Student: This site asks for two things at once. Its strands show a greasy patch, but positive and negative charges and polar side chains crowd around it, so a binder must cover the grease and still give each charge a suitable partner. The target is the single-stranded DNA-binding protein from Moraxella, or perhaps one domain of it, and the binder is a nanobody. The sequences are these.

Target: MKMLVESINRVKRSGKSKNGNDYTIDVTEVVVKVPYDNADGFGSKFITYPYGKSDNFEKLQTLRGKLPIELDIELGSELNQYSQPVTVVNDIKLPTVKTA

Starting binder: QVQLVESGGGLVQAGGSLRLSCAASGNLGKKKIMGWYRQTPGSQRELVATILLYRALKAGNTNYVDSVKGRFTISGDNAKNTVYLQMSSLKPEDTAVYYCNLEDFPDGSDDEDDYWGQGTQVTVSS

A model of the two together, with the target as the first chain:
């Protein structure tokens, strides 16, 4: 479906919390802007969808300087490690870039 | 104001099972570490199991003390800020007060706020 992509973020972090818990986050985040208008509010919301790991960020580098842009995005539903359903980006169709 | 609601403790025979739950409420960040620590009288609190709650991660970030690996399973529901500890094959040495812990990382930062529950007694009889 066509979605207005506002930003693309790489999150690759590791750390140890104050209580000594090791953690690792490795994800590409695609932020989309969606309009809404209902009895309790109106305007736009931003929804963040994960798009695999941080290596997918490299595939999207051609979009630098071009956001916000409408892109054709394939969403999916997957179970995370906690057995919860989550909405993810399965694929992004990039526009063709012509070289000089 | 952050609140933690613990449940699921009690008395069980060795080899039995219990399921603990802990729900967090309040203004919480998108990155949280939740789980359980346990304590017996005269000892320091010991990590039992924790889990990172962060958006749709496919690979989990869990920590377990070695003595519970294969017997205890931590799981979470990020939409409800809730974690569960399924305790199986319980042994008398698992007897302790189990404290829910939340480390909340505002705005996805690496600085966390630390919260503790009141504790729930787990007693495993022989």
């Amino acid at each position: 479906m066509k979605m207005l992509v506002e930003s693309i973020n790489r999150v690759k972090r590791s750390g140890k919390s104050k209580n000594g818990n090791d953690y690792t986050i490795d994800v590409t985040e695609v932020v989309v802007k969606v309009p809404y208008d209902n009895a309790d509010g109106f305007g736009s919301k931003f929804i963040t969808y994960p798009y695999g790991k941080s290596d997918n960020f490299e595939k999207l580098q051609t979009l630098r300087g071009k956001l916000p842009i409408e892109l054709d995005i394939e969403l999916g539903s997957e179970l995370n490690q906690y057995s919860q359903p989550v909405t993810v980006v399965n694929d992004i169709k990039l526009p063709t870039v012509k070289t000089a | 104001q952050v609140q933690l609601v613990e449940s699921g403790g009690g008395l069980v025979q060795a080899g039995g099972s219990l399921r603990l739950s802990c729900a967090a409420s309040g203004n919480l960040g998108k990155k949280k570490i939740m789980g359980w620590y346990r304590q017996t009288p005269g000892s320091q609190r010991e990590l039992v199991a924790t889990i990172l709650l962060y958006r749709a991660l496919k690979a989990g970030n869990t920590n377990y003390v070695d003595s519970v690996k294969g017997r205890f399973t931590i799981s979470g529901d990020n939409a409800k800020n809730t974690v569960y500890l399924q305790m199986s094959s319980l042994k008398p040495e698992d007897t302790a007060v189990y404290y829910c812990n939340l480390e909340d990382f505002p705005d996805g930062s690496d600085d966390e706020d630390d919260y503790w529950g009141q504790g729930t007694q787990v007693t495993v009889s022989s």

Tutor: Numbers simply count along each chain, not along an antibody scheme. Keep in mind that a model computes both the structures and the outcomes here, and no experiment has checked them; whether any of these designs really binds is unknown. Each variant is compared with the current lead, which at first is the starting binder.

Student: What is the expected affinity change for the I33D, R55H variant? I33 is in CDR1 and R55 in CDR2.

Tutor: A large decrease is predicted. In the lead, the binder's I33 packs against the target's N21 and Y23, while R55 forms a salt bridge with the target's E29 and rests on T48. With both mutations the model no longer settles on a docking, so no new contacts can be read. A likely reason is that D33 puts a charge where a greasy side chain sat, but the two mutations can't be separated.

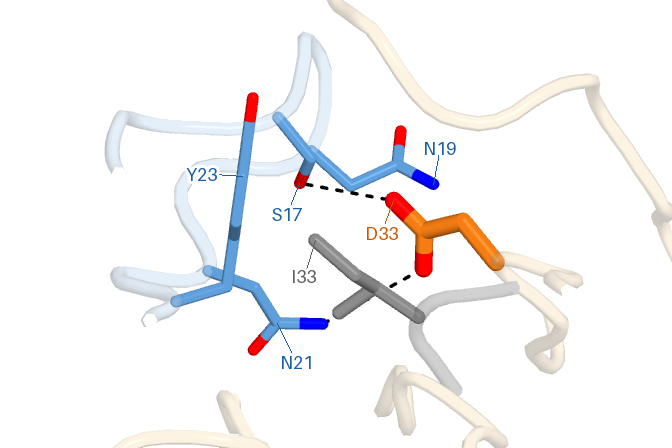
Close-up of I33D, with the old side chain in gray, the new one in orange and the target's S17, N19, N21 and Y23 in blue. The close-ups each come from a single predicted structure, whose polar contacts are dashed; the description keeps to bonds found in a majority of the models.

Student: Does Y54L with D110Y, one in CDR2 and one in CDR3, make this a weaker binder of the target?

Tutor: Yes, much weaker by prediction. The binder's Y54 packs on the target's I25 and hydrogen-bonds to E29, and D110 hydrogen-bonds to Y23. Again the docking is lost. Leucine is greasy enough for I25 but has no polar group to offer E29, which may be part of the trouble; D110Y may matter as much.

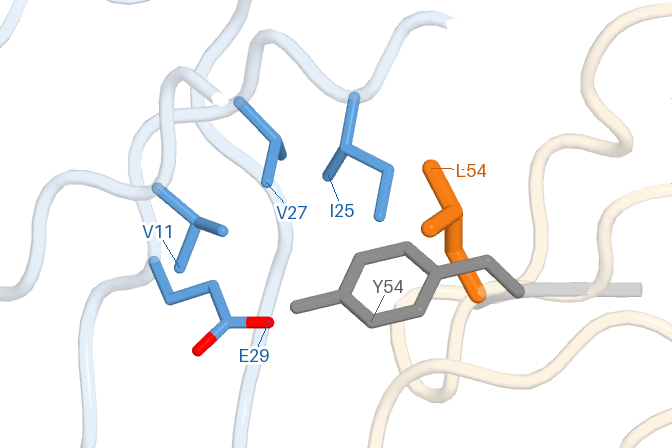
Close-up of Y54L beside the target's V11, I25, V27 and E29.

Student: Would N101K and D110W, both in CDR3, leave the binder binding any differently from the current lead?

Tutor: Yes, far more weakly, the model expects. N101 hydrogen-bonds to the target's N19, and D110 to its Y23. Neither contact can be traced afterwards, because the predicted docking falls apart. Both mutations remove a polar or acidic group from a region near the target's basic R13 and K18, and K101 adds a positive charge, so charge is a plausible cause.

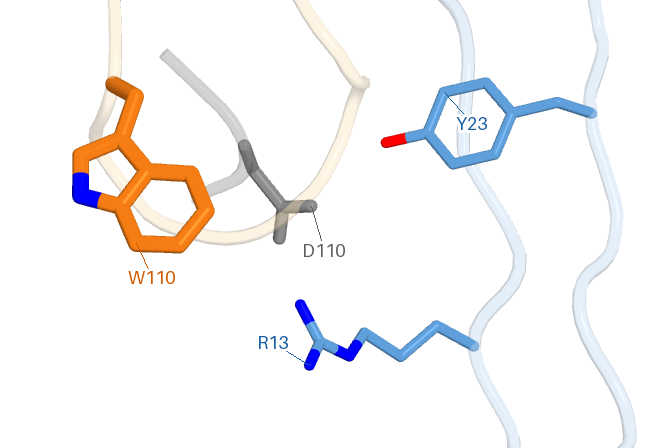
Close-up of D110W, laid onto the earlier design's pose, with the target's R13 and Y23.

Student: Next is K31L in CDR1 with A56T in CDR2. What is the expected binding outcome relative to the current lead?

Tutor: Likely improved, so this variant becomes the current lead. The binder's K31 packs on the target's I25 but sits close to R13, another positive charge. L31 keeps the I25 contact without that clash of like charges, which probably helps. T56 still touches P50 but no longer V86. Nearby, Y54 now reaches V11, L57 reaches I25 and F105 reaches R13, while L52 lets go of I25. The pair shares the credit.

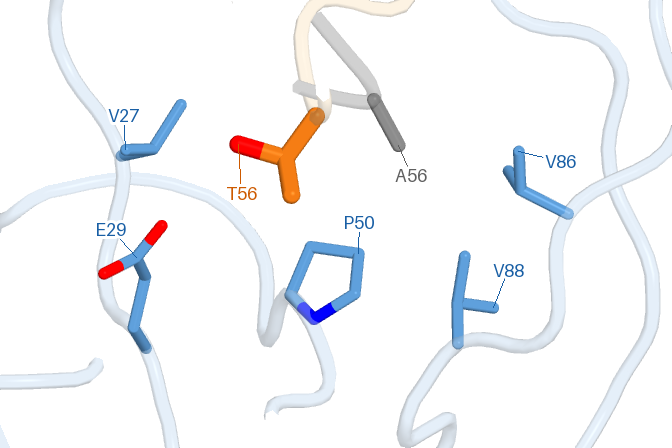
Close-up of A56T beside the target's V27, E29, P50, V86 and V88.

Student: Say whether I33T, on its own this time, raises binding.

Tutor: It doesn't; it is predicted to lower it a great deal. I33 packs on the target's N21 and Y23, and with threonine there the model finds no dependable docking. Threonine is smaller and more polar than isoleucine, so it probably fills this spot poorly. As a single mutation, it ties the loss to position 33.

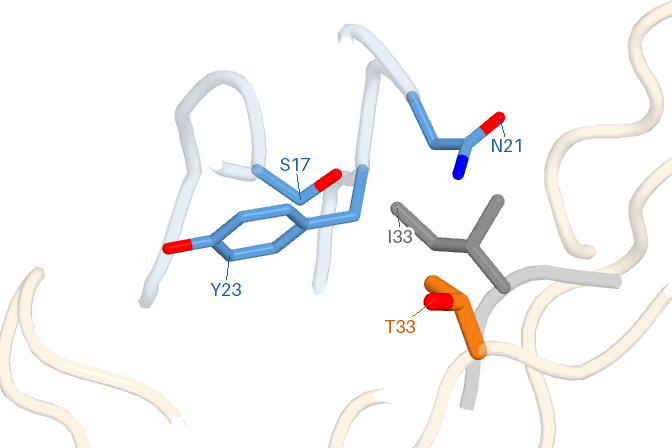
Close-up of I33T beside the target's S17, N21 and Y23.

Student: What affinity change is expected for N101H with F105N, both in CDR3?

Tutor: A decrease, by prediction. H101 rests on the target's N19 where N101 hydrogen-bonds to it. F105 packs on R13 and Y23, but N105 holds nothing steadily. There are gains, including a salt bridge from the binder's D107 to R13, yet L31 loses I25 and T50 loses N21. A small polar side chain can't replace an aromatic ring's broad surface, which may explain part of the drop.

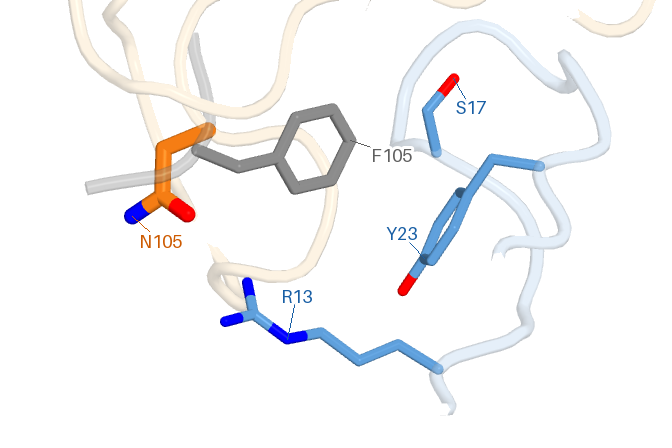
Close-up of F105N beside the target's R13, S17 and Y23.

Student: Does pairing Y54K with R55H, neighbors in CDR2, make the binder weaker?

Tutor: Yes, weaker, according to the model. Y54 packs on the target's V11, I25 and E29 and hydrogen-bonds to E29. K54 keeps I25 and gains a salt bridge with E29, but gives up V11. R55 has its own salt bridge with E29, whereas H55 only grazes T48. The new lysine may simply take over the charge pairing that the arginine provided, at the cost of the aromatic surface.

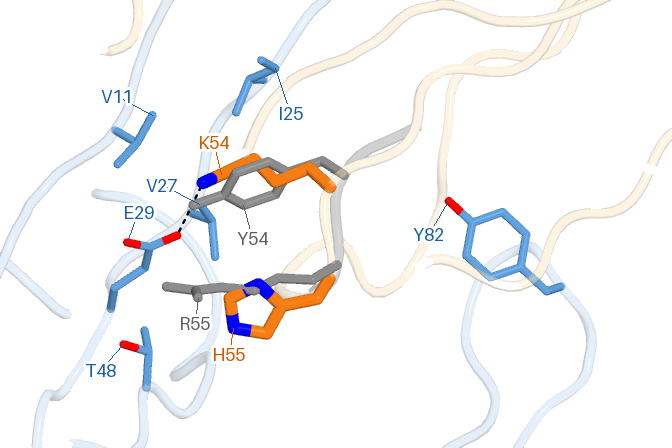
Close-up of Y54K and R55H beside the target's V11, I25, V27, E29, T48 and Y82.

Student: Would E103D and E112A, in CDR3, change how the binder binds compared with the current lead?

Tutor: Yes, it should bind more weakly. E103 hydrogen-bonds to the target's S17 and N21 and to the backbone of K18 and N19; D103 keeps only S17. E112 packs on S17 and K18 and bonds to K18 through both side chain and backbone, and A112 keeps just the backbone bond. T50 and I33 also lose N21, though D110 gains a salt bridge with R13. Both new side chains are shorter, so reach is a reasonable explanation.

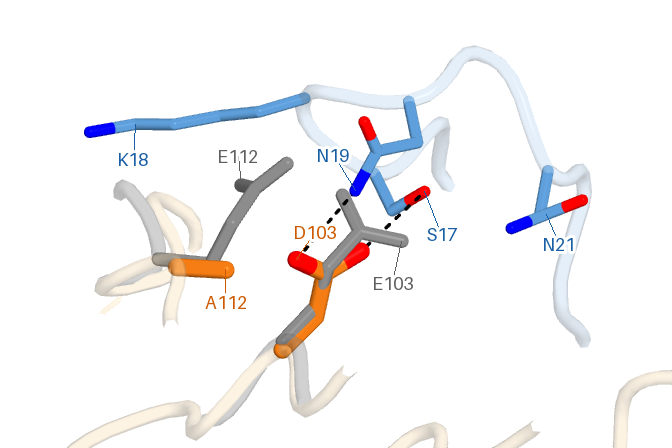
Close-up of E103D and E112A beside the target's S17, K18, N19 and N21.

Student: Report the expected outcome of N101F with D111P, also in CDR3.

Tutor: Likely impaired relative to the current lead. N101's hydrogen bond to the target's N19 goes, and F101 only brushes N21. D111 has a salt bridge with K18; P111 merely packs on it. Y37 and T50 lose their hydrogen bonds to N21 as well. Both mutations replace polar or charged groups with greasy ones facing polar partners, a likely mismatch.

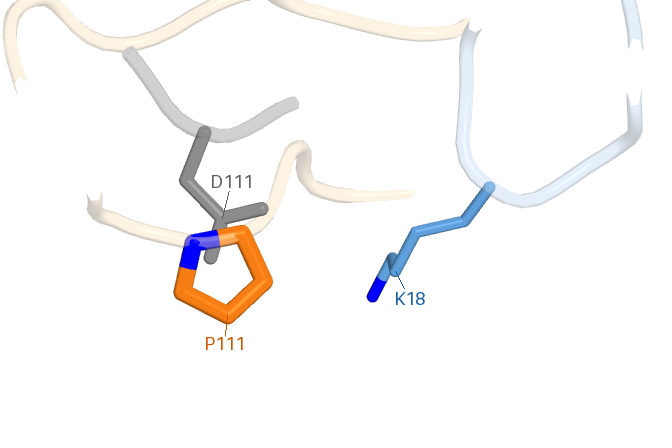
Close-up of D111P beside the target's K18.

Student: Does L31I in CDR1 with L57N in CDR2 raise binding?

Tutor: It doesn't; predicted binding is flat, and the lead stays. I31 packs on the target's I25 just as L31 does, as expected for side chains so alike. L57 touches I25 and Q81, while N57 holds nothing steadily. L52 picks up I25, which may make up for some of that, and F105 loses R13.

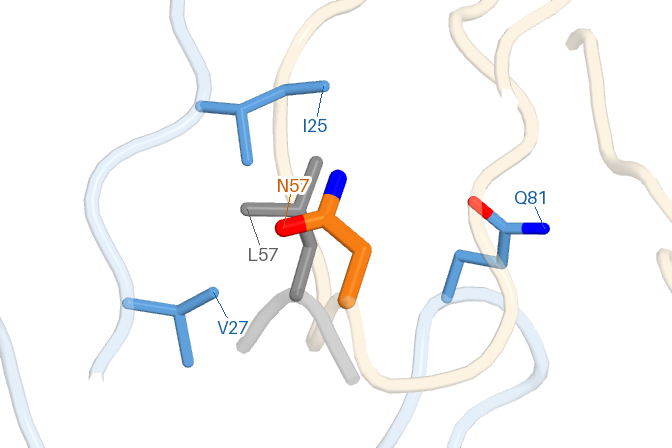
Close-up of L57N beside the target's I25, V27 and Q81.

Student: What is the expected affinity change for L57F alone?

Tutor: An increase, and F57 joins the current lead. L57 packs on the target's I25 and Q81; F57 turns to V27 and P50 instead. Two contacts go: T56 on P50, and the salt bridge from K58 to E78. The larger aromatic side chain probably covers more of the greasy surface, which would outweigh them.

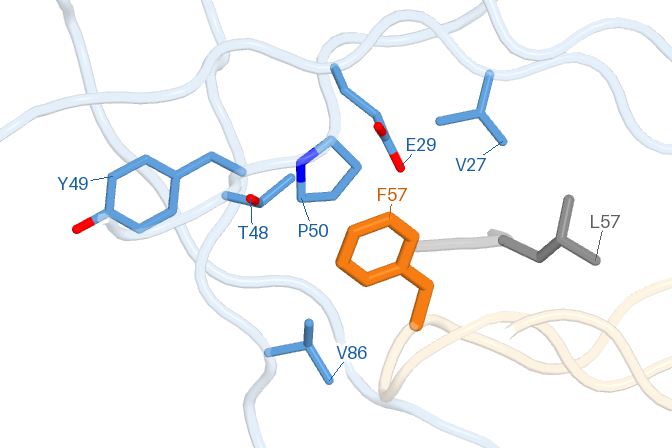
Close-up of L57F, the old binder laid onto the new pose, with the target's V27, E29, T48, Y49, P50 and V86.

Student: Does I51T with K58I, both in CDR2, make this a weaker binder?

Tutor: No, a stronger one is predicted, and it becomes the current lead. I51 has no steady contact in the previous lead, while T51 hydrogen-bonds to the target's Y82 and packs on it. K58 only skims E78 to Q81, whereas I58 packs on I25 and V27, a natural match of grease with grease. The binder's D77 also gains contact with Q84. Which mutation matters more is unresolved.

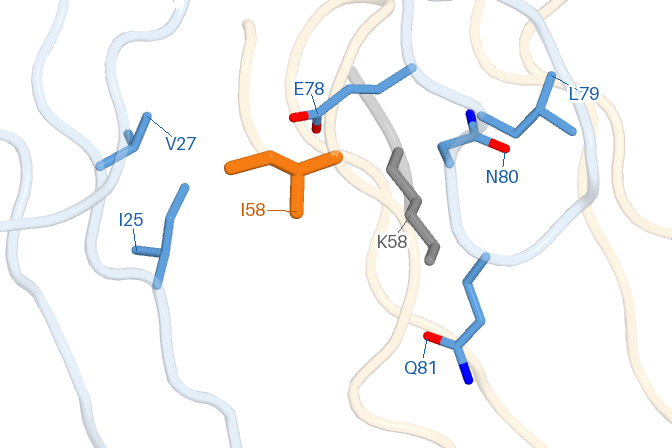
Close-up of K58I beside the target's I25, V27, E78, L79, N80 and Q81.

Student: Would S109T and D111E, in CDR3, leave the binder binding any differently?

Tutor: No, essentially no differently, the model suggests. S109 loses its backbone hydrogen bond to the target's R13, and T109 just grazes that residue. D111 touches K18 only lightly, and E111 not steadily at all. L31 and L52 both gain I25, which may balance the account. These are also mild swaps, each keeping its polar or acidic character.

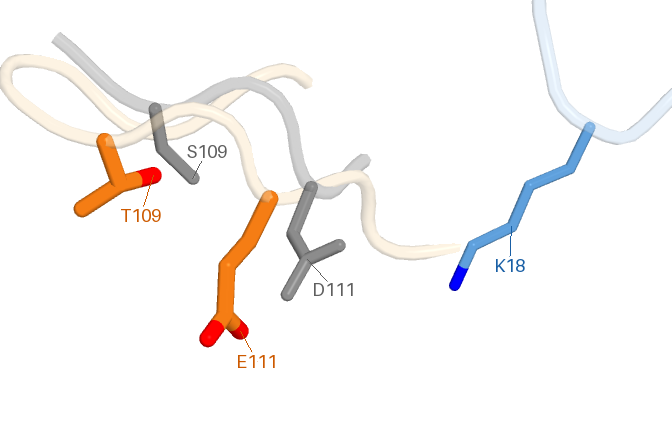
Close-up of S109T and D111E beside the target's K18.

Student: What outcome is expected for T50Y with L52H in CDR2?

Tutor: Likely impaired, and severely. T50 hydrogen-bonds to the target's N21 and packs on it; Y50 still packs there and bonds to the backbone of D22. L52 packs on Y23, but H52 has only a backbone bond to Q81. I33 loses N21 and R55 loses its packing on E29. Swapping a greasy leucine for a more polar histidine may hurt, yet these contacts don't account for so large a drop.

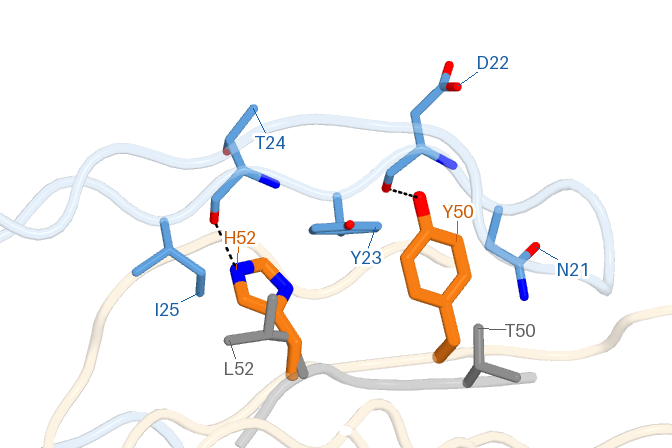
Close-up of T50Y and L52H beside the target's N21, D22, Y23, T24 and I25.

Student: Say whether E103T, a single CDR3 mutation, raises binding.

Tutor: It doesn't; it is predicted to lower it sharply. E103 hydrogen-bonds to the target's S17 and N21 and to the backbone of K18 and N19, and it packs on N19. With T103, the docking is no longer predicted with any confidence. Threonine is shorter and uncharged, so it probably can't serve so many partners.

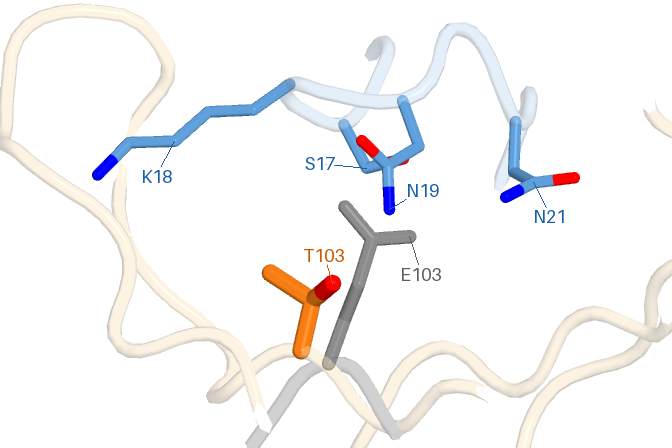
Close-up of E103T, laid onto the earlier design's pose, with the target's S17, K18, N19 and N21.

Student: And L31A in CDR1 with F105V in CDR3: what affinity change is expected?

Tutor: A large decrease. L31 packs on the target's R13, which A31 scarcely reaches. V105 still packs on Y23, as F105 does, and P106 gains S17 and Y23. However, L52 loses Y23, Y54 loses V11 and D77 loses its bond to Q84. Both new side chains are smaller, so less covered surface is a fair guess, with the blame shared.

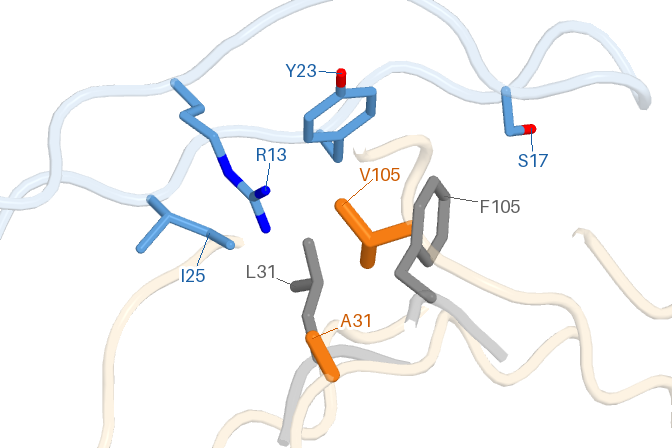
Close-up of L31A and F105V beside the target's R13, S17, Y23 and I25.

Student: So which design stands at the end?

Tutor: The one carrying K31L, I51T, A56T, L57F and K58I. It is predicted to bind far better than the starting binder, with a confidently modelled interface.

Final binder: QVQLVESGGGLVQAGGSLRLSCAASGNLGKLKIMGWYRQTPGSQRELVATTLLYRTFIAGNTNYVDSVKGRFTISGDNAKNTVYLQMSSLKPEDTAVYYCNLEDFPDGSDDEDDYWGQGTQVTVSS

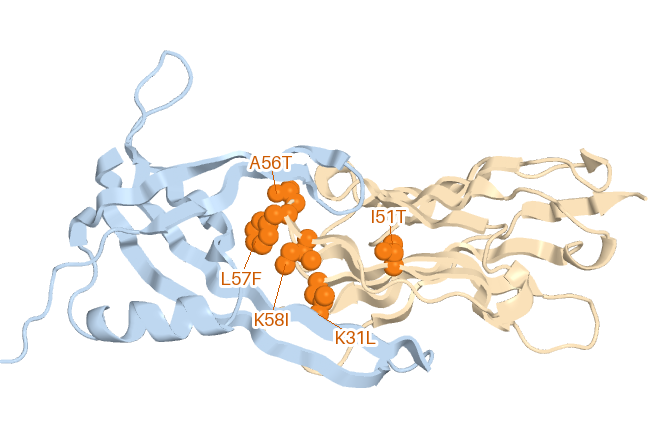
The whole final complex, target in pale blue and binder in pale orange, with the side chains that differ from the start as orange spheres.

Student: What, then, does this target want from a binder?

Tutor: The predictions favor grease over its greasy strands. Around the target's I25, V27, P50 and V86, they favor a large aromatic at binder position 57, where F57 improves matters by itself, and probably a greasy I58. Position 33 needs a greasy side chain against N21 and Y23: threonine alone is enough to spoil the docking. Position 31 seems to suit leucine or isoleucine, while lysine sits near R13 and alanine may be too small.

The polar and basic stretch from S17 to N21 wants a long acidic side chain at position 103. E103T fails alone, and E103D, tried together with E112A, also does worse. E112, N101 and D110 look worth keeping too, as every variant that changes them is predicted to be weaker, though always with a second mutation involved. D111 tolerates glutamate, at least beside S109T, but proline there comes with a loss.

Near the target's E29, keep Y54, which offers both a ring and a hydrogen bond, and R55, which supplies the positive charge. F105 seems to need its aromatic bulk against Y23, and T50 and L52 are best left alone, though for these positions the evidence comes only from paired mutations. T51 and T56 arrived in improved pairs, so their own worth remains open.

What to avoid, then, is a polar or charged side chain at position 33, a shortened or uncharged one at 103, and a positive charge beside R13. A new contact is no guarantee either: several weaker variants gain some while losing others.